The target was phosphoglucosamine mutase from Actinomycetes, possibly a single domain of it: MTVLPQELINVSVADKHAVAQAVSVKQAVADAEAELGERGRVLLRPSGTEQLVRVMVEATTLEAARGTAQRIADIVAKPLS

Starting antibody Fv, with heavy (HC) and light (LC) chains each numbered sequentially: VH: QVQLQQSGPRLVRPSQTLSLTCAISGDSVSNSSVAWSWIRQSPSRGLEWLGRTLYFGQWQNDYAVSVKSRITVNPDTSRNQFTLQLNSVTPEDTALYYCARASIKNGILYGLPFDYWGQGTLVTVSS VL: QSALTQPASVSGSPGQSITISCTGTSSDIGGYNLVNWYQQHPDKAPKVLLYEVSKRPSGVSSRFSGSKSGNTASLTISGLQAEDQADYHCSSDFDKDEVVFGGGTKLTVL

All structures and effects on binding were computed from a predicted interface, and none was measured.

## Mutant 1: HC S33T and F56Y

HC S33T replaced a CDR-H1 serine that hydrogen-bonded to target R41. HC F56Y added a hydroxyl to a CDR-H2 ring lying against target strand residues R41, V42, L43, M56, V57 and E58. The pair gave a large predicted loss of binding, and the starting design was retained. The antibody could no longer be placed reliably. Burying a hydroxyl may have been costly, but neither substitution was tested alone.

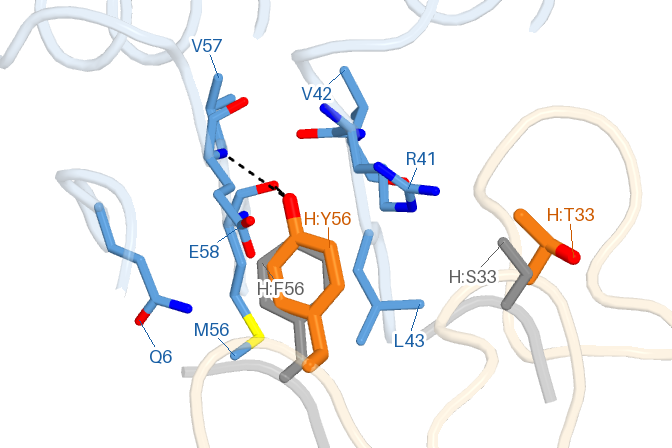
HC F56Y and S33T (old side chains gray, new orange) are shown with target residues (blue) including R41, L43, M56 and E58. Here and below, any dashes link polar atoms that lie close in one sampled model; the text goes by what most predictions agree on, which may be fewer bonds.

## Mutant 2: LC K96E

LC K96E reversed the charge of a CDR-L3 residue that grazed target G48. Predicted binding was essentially unchanged, and the substitution was not kept. The glutamate rested more fully against G48, but charge seemed to matter little beside this loop.

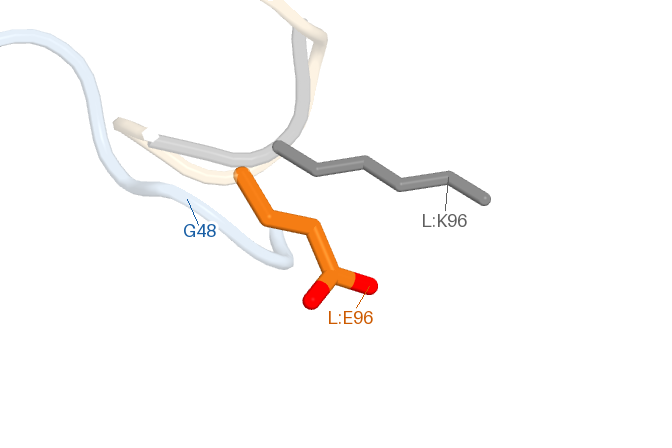
LC K96E is shown with target G48.

## Mutant 3: HC Y55F and G57S

In CDR-H2, HC Y55F altered a tyrosine touching target M1, and HC G57S a glycine that brushed target Q6 and E58. Together they were expected neither to help nor to hurt, and were set aside. The phenylalanine had no stable contact, the serine hydrogen-bonded to Q6 and E58, and HC I108 met target L44. The new bonds may have merely replaced bonds to water or offset the lost contact.

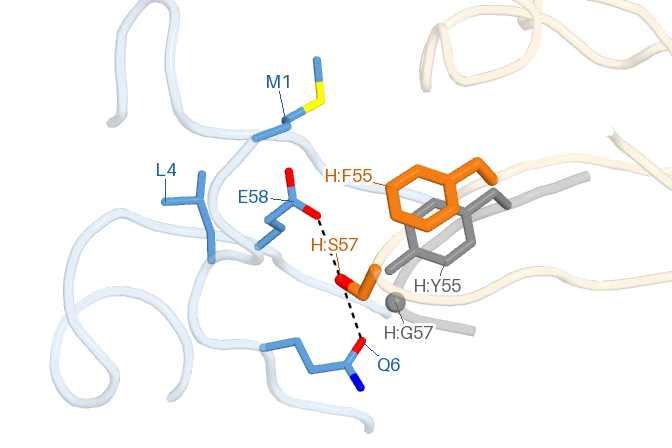
HC G57S and Y55F are shown with target M1, L4, Q6 and E58.

## Mutant 4: HC F56L and G107M

HC F56L removed the aromatic ring from the target's strands, while HC G107M added a side chain where the CDR-H3 backbone hydrogen-bonded to that of target L44. The combination was predicted to impair binding severely and was dropped. No dependable binding geometry emerged. Leucine may have covered the strands less well than a flat ring, although this mutant did not separate the two effects.

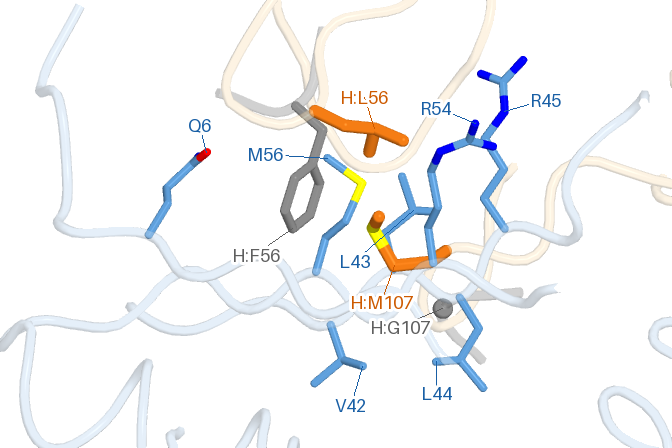
HC F56L and G107M are overlaid on the earlier design's pose, with target residues including V42, L43, L44 and M56.

## Mutant 5: HC G107L and LC L34Q

HC G107L changed the glycine paired with target L44, and LC L34Q replaced a CDR-L1 leucine resting on target Q21. A large predicted loss followed, leaving the starting design as the best design so far. The modelled complex was too uncertain to assign contacts. Crowding by the branched leucine, loss of nonpolar packing at Q21, or both could have contributed.

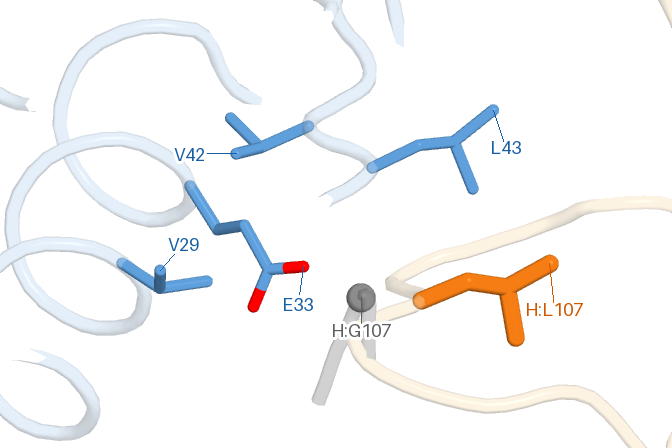
HC G107L is shown with target V29, E33, V42 and L43.

## Mutant 6: LC D95E and D97H

In CDR-L3, LC D95E lengthened a residue without a stable target contact, and LC D97H replaced one hydrogen-bonded to the backbone of target G48. The pair was predicted to improve binding and became the best design so far.

The glutamate only grazed G48, whereas the histidine lay against target R45. Elsewhere, HC N106 reached target K26, HC I108 met target A20, and HC Y110 hydrogen-bonded to target H17. The benefit may have come from the histidine or from these CDR-H3 adjustments, and could not be assigned to either substitution.

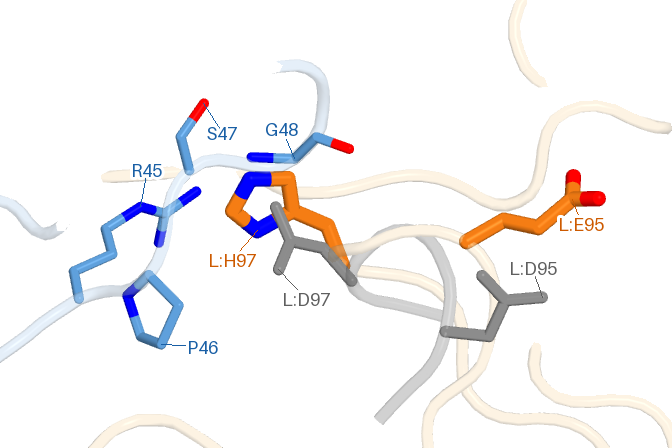
LC D97H and D95E are shown with target R45, P46, S47 and G48.

## Mutant 7: HC Q60T and L109I

HC Q60T shortened a CDR-H2 residue hydrogen-bonded to target R45. HC L109I altered a CDR-H3 leucine that touched R45 and paired with the backbone of target L44. These substitutions were expected to hurt binding greatly and were discarded. The threonine scarcely reached R45, and the isoleucine contacted target L43 and R45 but lacked the backbone bond. Losing these hydrogen bonds probably loosened the hold on the strand.

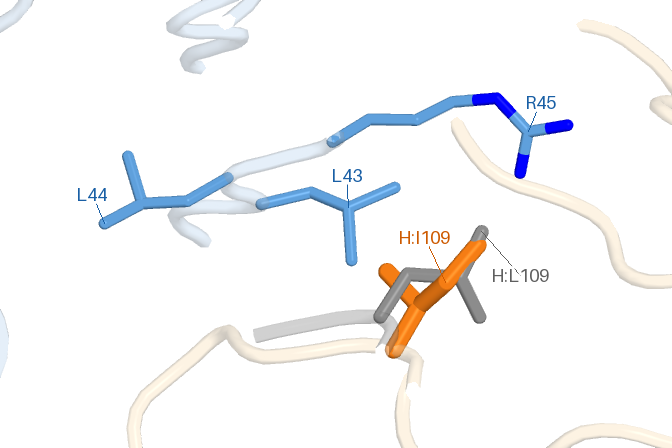
HC L109I is shown with target L43, L44 and R45.

## Mutant 8: HC G57S and LC H97G

HC G57S again replaced the glycine near target Q6 and E58, now with LC H97G, which removed the ring lying on target R45. The result was a predicted loss, and neither was kept. The serine hydrogen-bonded to Q6 and E58, but LC G97 made no lasting contact and HC N106 left target K26. Because G57S had been tolerated in mutant 3, removal of the histidine was the likelier cause.

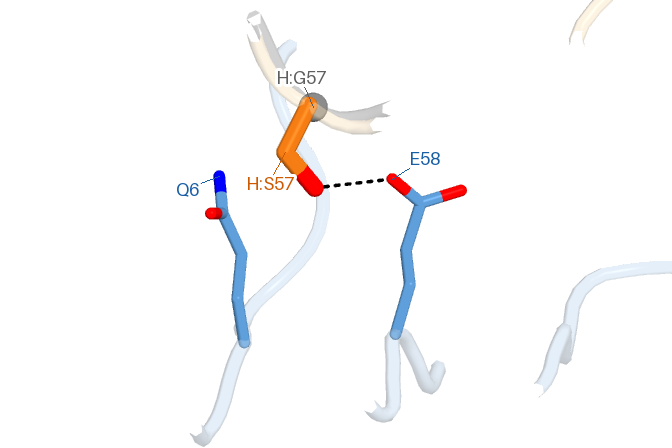
HC G57S is shown with target Q6 and E58.

## Mutant 9: HC Y110L and LC H97N

HC Y110L replaced a CDR-H3 tyrosine that hydrogen-bonded to target H17 and lay against H17, A20 and P46. LC H97N replaced the histidine on target R45. The pair was predicted to boost binding, and both were carried forward.

The leucine retained A20 and P46, and the asparagine hydrogen-bonded to the P46 backbone. HC I108 shifted from A20 to target helix residues K26 and V29, while HC N106 lost K26. Either the new bond or this repacking could have explained the result.

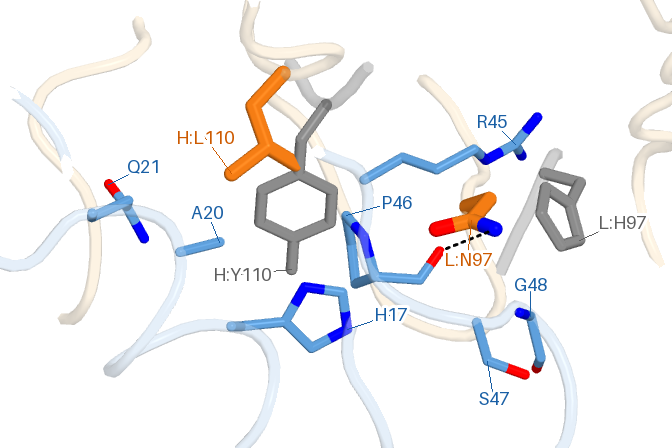
HC Y110L and LC H97N are shown with target residues including H17, A20, R45 and P46.

## Mutant 10: HC S33R

HC S33R replaced the CDR-H1 serine, which by now only skimmed target R41. It produced a predicted gain and joined the best design so far. The new arginine lay against R41 despite their like charges. Arginines can stack through their flat guanidinium groups, so the added contact may have outweighed the repulsion.

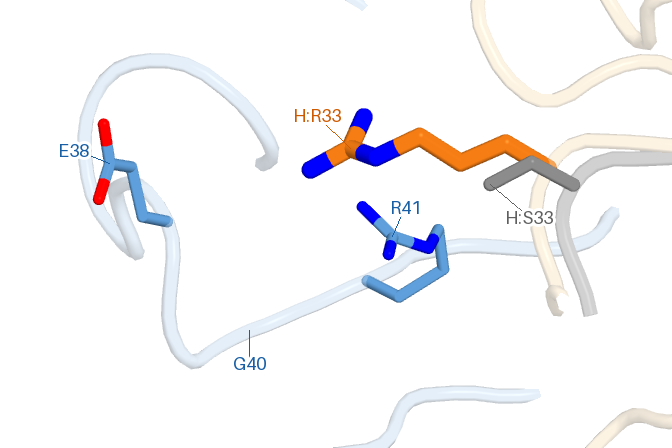
HC S33R is shown with target E38, G40 and R41.

## Mutant 11: LC N97D

LC N97D restored aspartate in place of the asparagine bonded to the backbone of target P46. This was predicted to diminish binding, so asparagine stayed. The aspartate formed a salt bridge with target R45, but the P46 bond disappeared, HC I108 left target V29, and HC L110 left target A20. Aspartate lacks the amide's hydrogen-bond donor, and the charge pair apparently did not compensate.

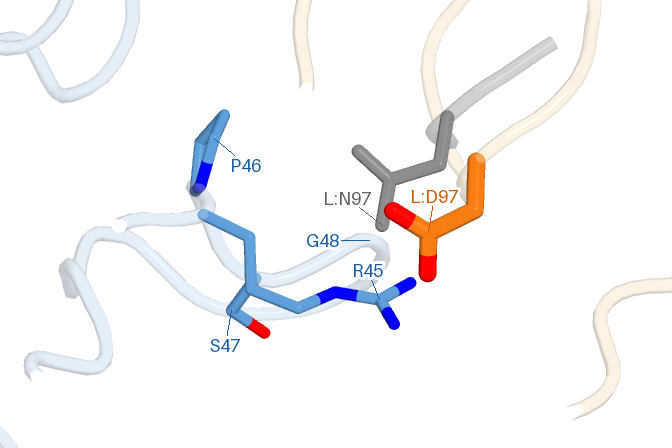
LC N97D is shown with target R45, P46, S47 and G48.

## Mutant 12: LC Y32I

LC Y32I replaced a CDR-L1 tyrosine spread across target H17, A18 and Q21. The substitution was expected to help and was adopted. Isoleucine touched only H17, while the LC G31 backbone gained a hydrogen bond to Q21 and HC L110 lost target A20 and P46. The smaller side chain may have let CDR-L1 settle better against the helix.

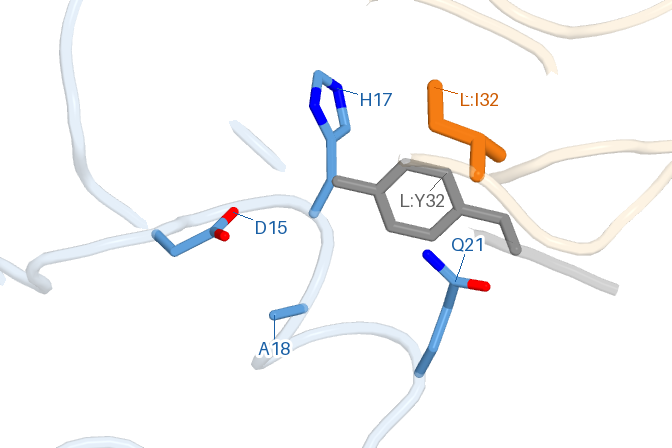
LC Y32I is shown with target D15, H17, A18 and Q21.

## Mutant 13: HC G107F

HC G107F placed an aromatic side chain at the glycine paired with target L44. The predicted loss was large, and glycine was retained. The backbone bond survived, and the phenylalanine contacted target A20, V25, K26, V29 and L44. However, HC I108 moved from K26 and V29 to target A20 and P46, and HC L110 exchanged target Q21 for P46. The ring probably displaced I108 from a more favorable position.

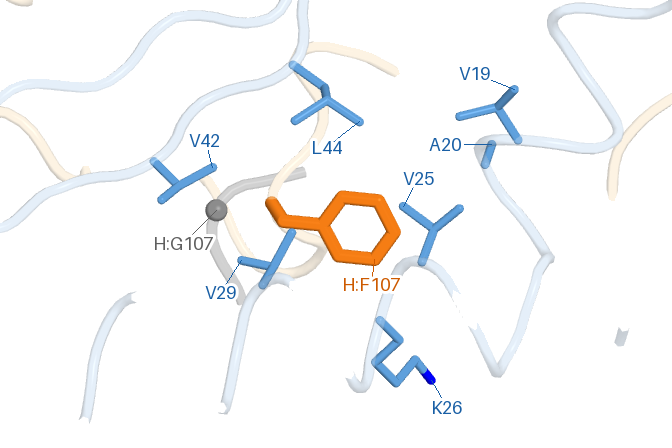
HC G107F is shown with target residues including A20, V25, K26, V29 and L44.

## Mutant 14: HC G107M

HC G107M, now alone, changed the same glycine opposite target L44. Predicted binding stayed about level, and the best design so far was unchanged. Methionine kept the backbone bond and touched target V42. HC I108 traded target V29 for A20, and HC R33 lost its packing against target R41. A flexible, unbranched side chain was apparently tolerable, which pointed toward HC F56L as the problem in mutant 4, albeit in a different background.

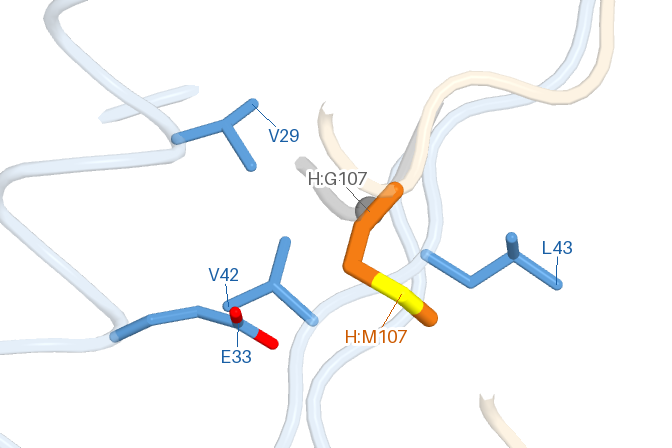
HC G107M is shown with target V29, E33, V42 and L43.

## Mutant 15: LC I32T

LC I32T put a smaller, polar residue in place of the isoleucine resting on target H17. It was predicted to impair binding and was not kept. Threonine hydrogen-bonded to target Q21 but gave up H17, suggesting that nonpolar packing was worth more here than another polar bond.

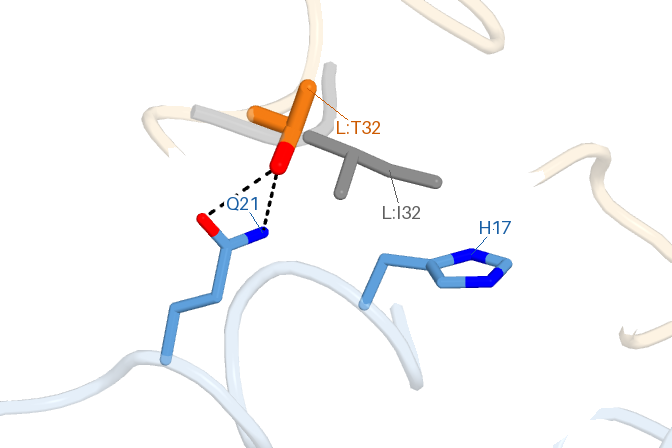
LC I32T is shown with target H17 and Q21.

## Mutant 16: HC G107H and LC F94I

HC G107H changed the glycine bonded to target L44, and LC F94I replaced a CDR-L3 ring in marginal contact with target H17. Binding was predicted to diminish sharply, and both were rejected.

The histidine kept the backbone bond and met target V29 and E33, while the isoleucine had no persistent contact. Despite new contacts from HC S32, G57 and N106, HC I108 lost target K26 and V29, and HC Q60 lost target M56. As in mutant 13, a ring may have displaced I108, although LC F94I could also have contributed.

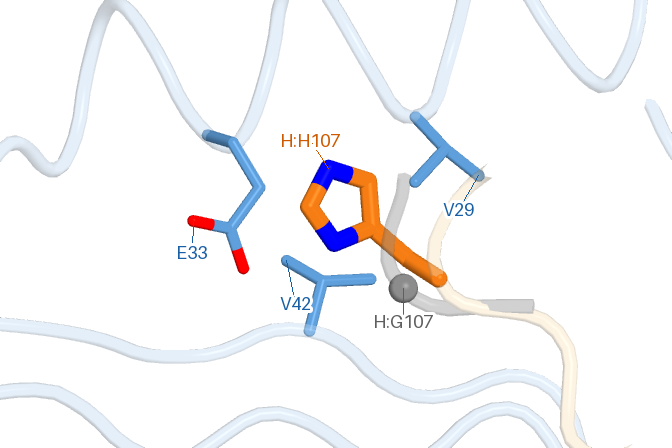
HC G107H is shown with target V29, E33 and V42.

## Final design and target preferences

Mutant 12 was the best overall, with a large predicted gain over the start. It carried HC S33R and Y110L, and LC Y32I, D95E and D97N.

Final sequence: VH: QVQLQQSGPRLVRPSQTLSLTCAISGDSVSNSRVAWSWIRQSPSRGLEWLGRTLYFGQWQNDYAVSVKSRITVNPDTSRNQFTLQLNSVTPEDTALYYCARASIKNGILLGLPFDYWGQGTLVTVSS VL: QSALTQPASVSGSPGQSITISCTGTSSDIGGINLVNWYQQHPDKAPKVLLYEVSKRPSGVSSRFSGSKSGNTASLTISGLQAEDQADYHCSSDFEKNEVVFGGGTKLTVL

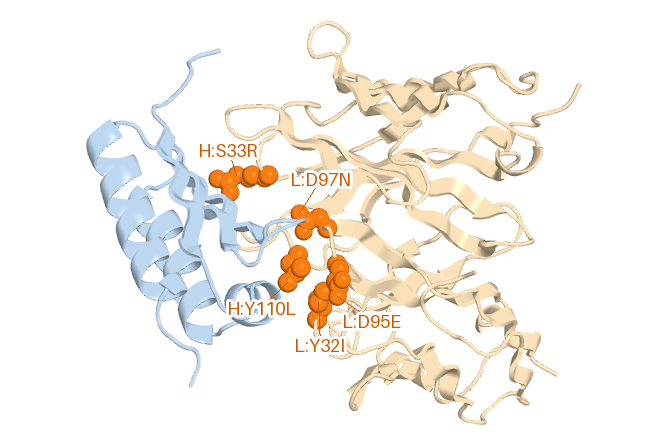
The final complex is shown with the target pale blue, the binder pale orange and side chains differing from the start as orange spheres.

The predictions favored a binder anchored on the target's strands. Phenylalanine at HC 56 covered target R41 to L43 and M56 to E58, and the backbones of HC G107 and L109 paired with target L44. Target R45 took a hydrogen bond from HC Q60 and a salt bridge from framework HC D62.

Around this core, they favored arginine at HC 33 against target R41, a neutral amide at LC 97 for the target P46 backbone, and aliphatic side chains on the helices. These placed HC I108 on target K26 and V29, LC I32 on target H17, and HC L110 and LC L34 on target Q21.

The predictions argued against rings at HC 107, threonine at LC 32, and aspartate or probably glycine at LC 97. Substitutions at HC 56, 60 and 109 and LC 34, and leucine at HC 107, also looked risky, but were tested only in pairs. Added contacts brought no predicted gain when they came with displacement of HC I108 from target V29.